A lone tyrosine sits at one edge of this site, the only aromatic residue in a surface of aliphatic and charged side chains spread over helices and a long loop. The target is a DJ-1/PfpI domain-containing protein from Desulfovibrionales, and the binder is a 68-residue helical minibinder. All structures and binding changes here were computed, and none was checked by measurement.

Target: MAEKKAILLLAPELNLNAASEALDKLRKKAALLPNACKDGLEARAAALGAKTVDTSALTEQNEEAFLLLKGGEAELAAILEYADRRTLVVVAGADAVAFYGLAVNGKAGAVERAVSAEDIALTIATIADLPITAECTGGIVYQVMKNPNLKLDEIRKLKEALLRMESVIQRDNREPWDKHDCA

Starting binder: GAELAELLRRMKNVLNRAPGVESRRERRELLREAEIVQRIFRRLRGSGSPDLQALRARFRILVQILEQ

A model of the two together, with the target as the first chain:
């Protein structure tokens, strides 16, 4: 089963509203954030484990969960050809940030909510199941997401985390004969 | 010890109630319980393991979802 993957393209000179085959494909099904502050987005992505690569790394053998590319329309075209139904594509352009693919509300159009780089990064991590740390201080941009199960999915993840914490506590509190667990 | 056990107990209660919350009153009550959990997290912040810090971050996301 293919794992979720997030790809962030930093394209500061790419106008997402311009006409081209790749941009038309993106806009047809993207949720767009025209009021996004992108300052610090690269640093936030790196903190979430993003690996900076070029398009040669866009292969079936690449198992990284979060890739970062820098470029423009050529890179966008390559990313869109590579992406599958389990891939989240985020494009930080000159005029907007676009969310496309996995769990994205393709009918959202332009979402006028003002967002920060922290909001974008947390939203990427939530969609792609990336590790969340205390440094993840933003809010989820629900308006770009189609996932009606967001509440249930987060409850599941929290229950799994809680079980891990409880199991550590139980192991520490076990009587000595229980510490070796008859596995 | 005791404060961590209380955190997990209260958090489990929130997680068990959250799927079934339908009314505005129920949501407000659940959010008040979640606030108690967040206060316990803040008291544990300086002594918490990386796992505890990650759990806090993920719980904050659930609270945001419940607030919308």
């Amino acid at each position: 089963m293919a794992e979720k993957k997030a790809i962030l393209l930093l394209a500061p000179e790419l106008n997402l509203n311009a006409a081209s085959e790749a941009l038309d494909k993106l806009r047809k099904k993207a949720a767009l954030l025209p009021n996004a502050c992108k300052d610090g987005l690269e640093a936030r992505a790196a903190a979430l484990g993003a690996k900076t690569v070029d398009t040669s790394a866009l292969t079936e053998q690449n198992e990284e969960a979060f890739l970062l590319l820098k470029g423009g329309e050529a890179e966008l075209a390559a990313i869109l050809e590579y992406a599958d139904r389990r891939t989240l594509v985020v494009v930080a352009g000159a005029d907007a940030v676009a969310f496309y693919g996995l769990a994205v509300n393709g009918k959202a159009g332009a979402v006028e909510r003002a967002v920060s780089a922290e909001d974008i990064a947390l939203t990427i991590a939530t969609i792609a199941d990336l590790p969340i740390t205390a440094e993840c201080t933003g809010g989820i941009v629900y308006q770009v997401m189609k996932n009606p199960n967001l509440k249930l999915d987060e409850i599941r993840k929290l229950k799994e985390a809680l079980l891990r914490m409880e199991s550590v506590i139980q192991r520490d509190n076990r009587e000595p004969w229980d510490k070796h667990d008859c596995a | 010890g005791a404060e961590l056990a209380e955190l997990l107990r209260r958090m489990k209660n929130v997680l068990n109630r959250a799927p079934g919350v339908e009314s505005r009153r129920e949501r407000r009550e659940l959010l008040r319980e979640a606030e108690i959990v967040q206060r316990i997290f803040r008291r544990l912040r300086g002594s918490g393991s990386p796992d505890l810090q990650a759990l806090r971050a993920r719980f904050r996301i659930l609270v945001q979802i419940l607030e919308q």

The binder met the target through its first and third helices, ending near that tyrosine, Y142. Each design was built on the best one so far, the reference, and compared with it.

## G1S

The binder's N-terminal G1 had no lasting contact with the target. The G1S variant kept its predicted affinity. Serine made no stable contact either, and the reference stayed.

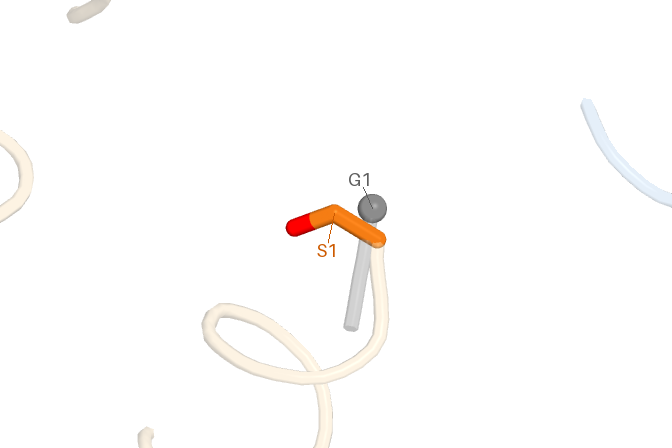
G1S, with no target residue near enough to draw; in the close-ups, old side chains are gray, new ones orange and target residues blue. Each close-up shows one of several predicted models, with close polar atoms joined by dashes; the text follows the consensus of the predictions, so the two can differ.

## A54E

A54, in the binder's third helix, only grazed target I132. The predicted effect of A54E on binding was favorable, and this became the reference. Glutamate lay against target A161 and formed a salt bridge with R164, probably supplying both reach and a complementary charge that alanine lacked.

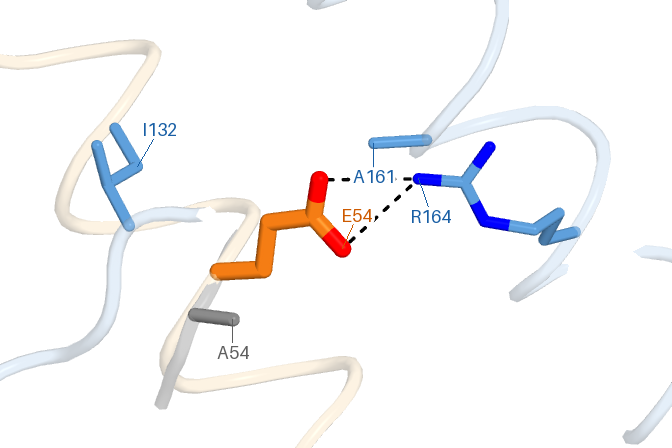
A54E with target I132, A161 and R164.

## L55M

The neighboring binder residue, L55, rested on target A161, L162 and M165. With L55M, modelled binding appeared unaffected. Methionine covered the same patch, suggesting that either hydrophobic side chain suited it. Leucine was retained.

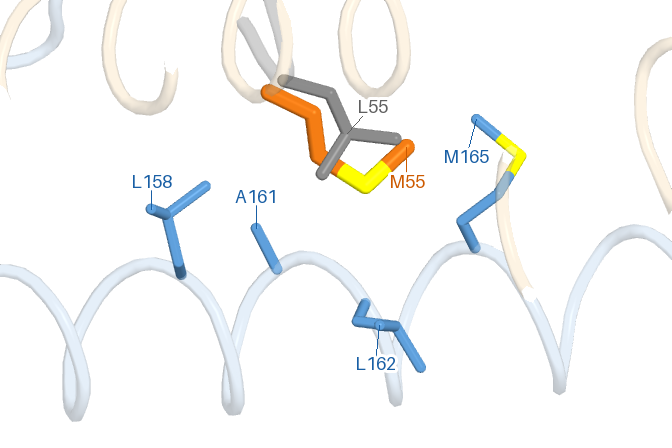
L55M with target L158, A161, L162 and M165.

## N16Q, Q53T, A57E and R58V

In the binder's first helix, N16 brushed target K159. In the third, Q53 touched A134, A57 touched I132, and R58 lay along I132, K157 and L158 while pairing with E154. Together, these substitutions greatly weakened predicted binding and were dropped. The binder could no longer be placed reliably. Losing the salt bridge or putting a charge beside I132 might have contributed, but no single substitution could be blamed.

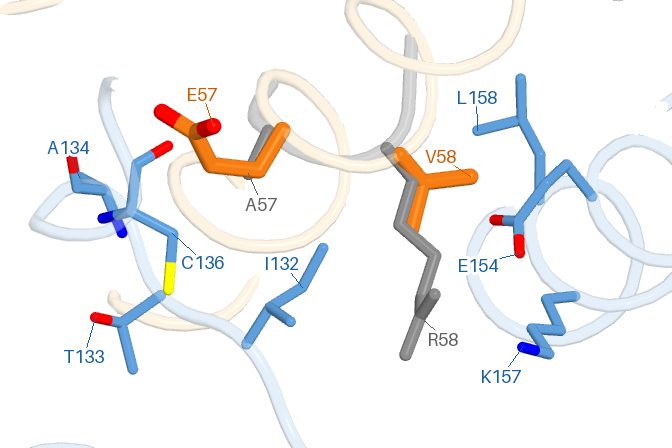
R58V and A57E, overlaid on the reference pose, with target I132, T133, E154, K157 and L158.

## G1S, E3A, S47Y and D51E

Binder G1, E3 and the loop residue S47 had no persistent target contacts, while D51 in the third helix touched M165. The combination yielded a tighter predicted binder and became the reference. E51 reached target V168 as well as M165, Y47 skimmed M165, and S1 and A3 stayed clear. In the first helix, L8 gained contact with target L162 as M11 lost L158 and L162. Glutamate's extra methylene may have helped, but its contribution was not isolated.

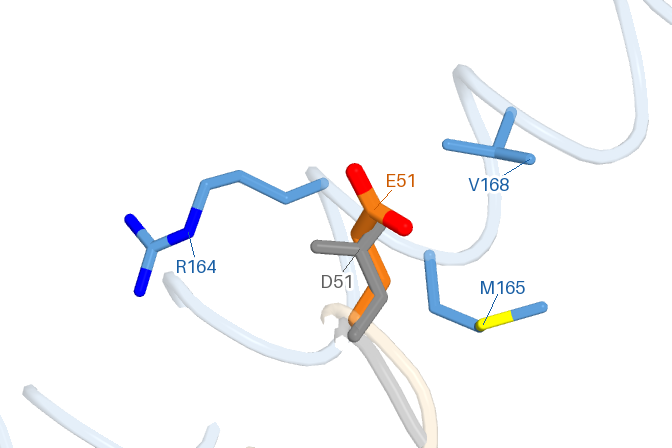
D51E with target R164, M165 and V168.

## R58I

Binder R58 formed a salt bridge with target E154 and leaned on L158 and K157, despite the latter's positive charge. The R58I variant lost much of its predicted affinity and was set aside. No dependable binding mode emerged, as with the earlier design containing R58V. Arginine probably suited this spot because it combines a long aliphatic stem with a charged tip, which short, branched side chains cannot imitate.

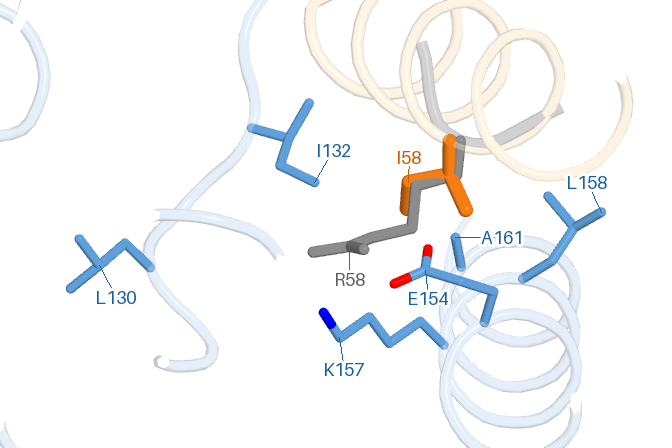
R58I with target I132, E154, K157 and L158.

## I61T

I61, in the binder's third helix, nestled among target L122, I132, I140 and E154. The computed effect of I61T was detrimental, so isoleucine stayed. Threonine held on to I140 and E154 but lost L122 and I132. It was likely too small and polar for this largely hydrophobic pocket.

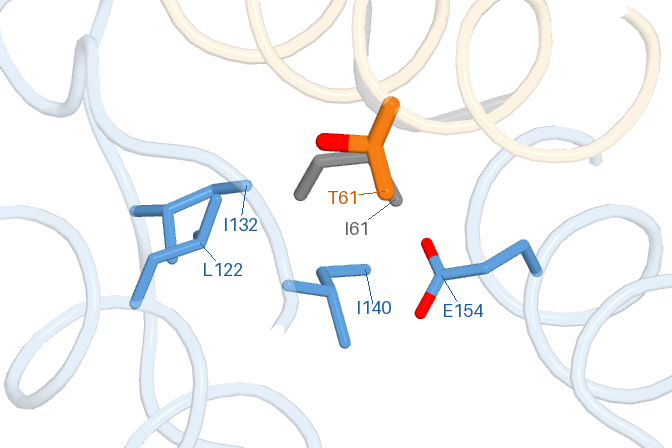
I61T with target L122, I132, I140 and E154.

## A18V

A18, late in the binder's first helix, touched target I155 and hydrogen-bonded to K151 through its backbone. With A18V, predicted binding appeared unchanged, and the substitution was not kept. Valine preserved both interactions and added packing against K151, but binder L55 and F59 lost contact with target L158. The gains and losses may have cancelled.

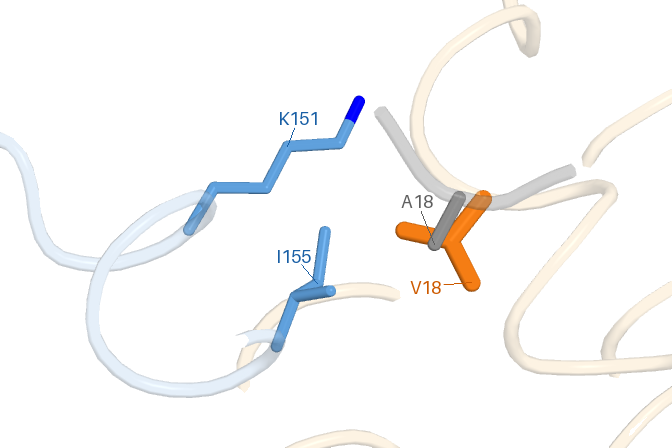
A18V with target K151 and I155.

## Q53S

Binder Q53, in the third helix, rested against A134 in the target's loop. Q53S strengthened modelled binding and was carried forward. Serine hydrogen-bonded to the A134 backbone, and the two main chains also bonded directly, although binder R60 lost its bond to T137. A short polar side chain probably let the helix approach the loop more closely.

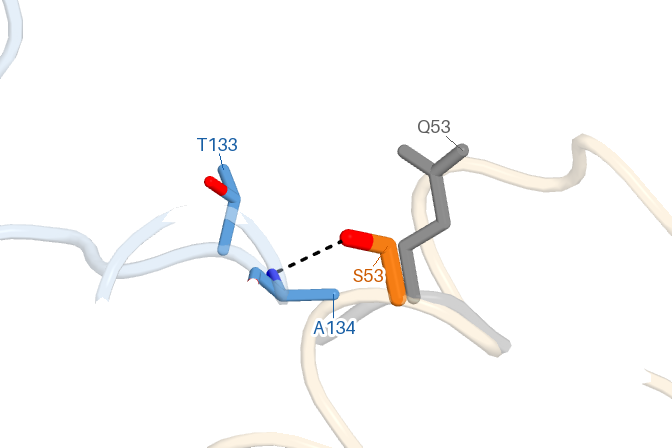
Q53S with target T133 and A134.

## E54M

Binder E54 still touched target A161 and paired with R164. E54M yielded a far looser predicted binder and was discarded. Methionine found no stable partner, and the main-chain bond between binder S53 and target A134 disappeared. Together with A54E, this suggested that the charge mattered more than length alone.

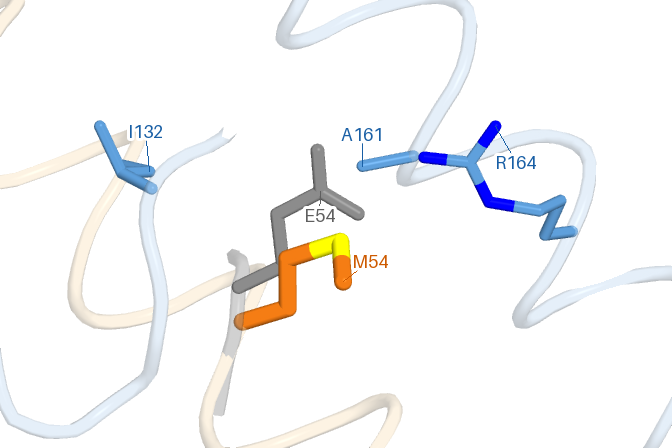
E54M with target I132, A161 and R164.

## I61T with S53 present

In the current reference, binder I61 contacted target L122, I140 and E154. This time the I61T variant suffered a large loss of predicted affinity and was not adopted. Threonine again failed to reach L122, and new contacts between binder I65 and target Y142 evidently did not compensate. The contacts did not explain why the penalty had grown.

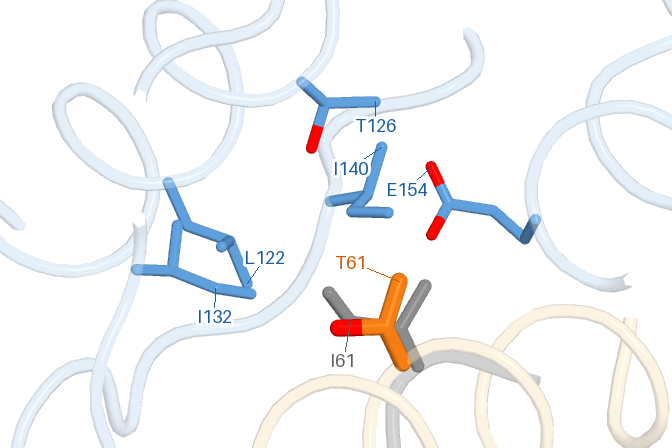
I61T with target L122, T126, I132, I140 and E154.

## A18Q

Binder A18 still sat against target I155, its backbone bonded to K151. The predicted effect of A18Q was strongly detrimental, so alanine remained. The complex was too uncertain to read contacts from. Since valine had been tolerated, glutamine was perhaps too long or too polar to sit beside I155.

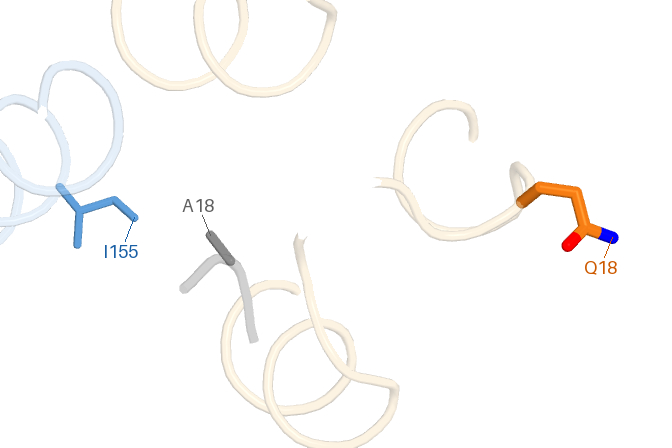
A18Q, overlaid on the reference pose, with target I155.

## I61R

This design returned to binder I61 and its pocket of target L122, I140 and E154. With I61R, computed binding appeared diminished, and the reference stayed. Arginine formed salt bridges with target D129 and E154, bonded to the L130 backbone and touched T126 and I132. However, it lost L122 and I140, and binder S53 lost its bonds to A134. The new polar contacts apparently could not make up for those losses.

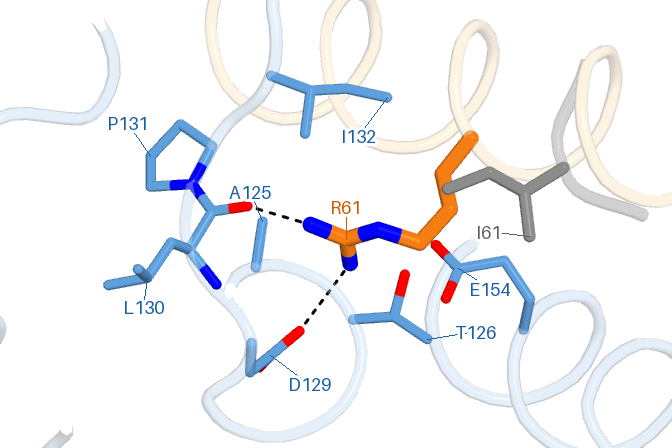
I61R with target T126, D129, L130, I132 and E154.

## A57G

A57, in the binder's third helix, pressed against target I132 and T133. A57G strengthened predicted binding and became the reference. Glycine only skimmed I132, T133 and A134, but binder R56 now reached A134 and I61 regained I132. Glycine usually destabilizes a helix, yet removing the methyl group may have let this one settle closer to the loop.

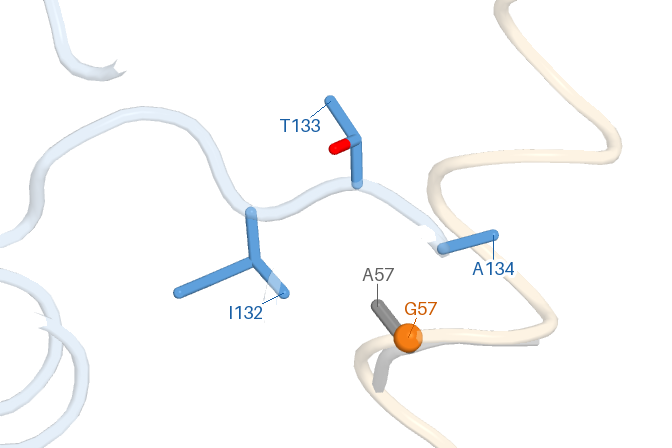
A57G with target I132, T133 and A134.

## K12P, V21I, R56E and I65F

Binder K12, in the first helix, touched target L162 and paired with E166, while the loop residue V21 grazed K151. In the third helix, R56 touched A134 and I65 lay against L150, K151 and E154. These substitutions yielded a much looser predicted binder and were not kept. P12 lost the salt bridge and I21 had no lasting contact, while E56 and F65 kept their predecessors' partners. Proline may also have distorted the helix, but the individual effects could not be separated.

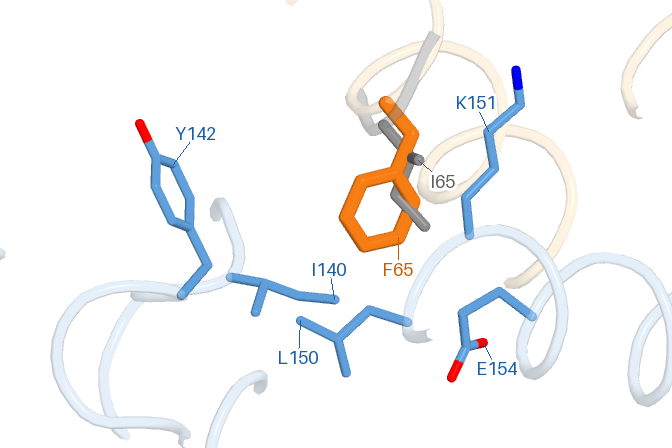
I65F with target I140, Y142, L150, K151 and E154.

## What the predictions favor

The best design carried G1S, E3A, S47Y, D51E, Q53S, A54E and A57G. Its interface was modelled with confidence, and it was predicted to bind far better than the starting binder.

Final binder: SAALAELLRRMKNVLNRAPGVESRRERRELLREAEIVQRIFRRLRGYGSPELSELRGRFRILVQILEQ

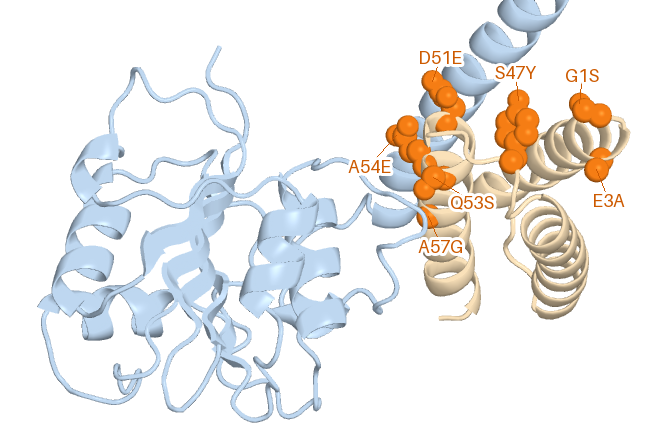
The final complex, with the target pale blue, the binder pale orange and side chains that differ from the start as orange spheres.

The predictions favored a hydrophobic core with matched charges beside it. Binder I61 filled the pocket at target L122, I132 and I140, and leucine or methionine at 55 covered A161, L162 and M165. Binder L15, F59 and L62 lay against target L158, though they were never varied. The preferred charges were arginine at binder position 58, facing target E154, and glutamate at 54, facing R164. Along the target's loop, small residues did best: serine at 53 and glycine at 57. Position 18 accepted alanine or valine against target I155.

The changes to avoid, on these predictions, were hydrophobic replacements for E54 or R58, polar or charged residues at 61, and a long polar side chain at 18.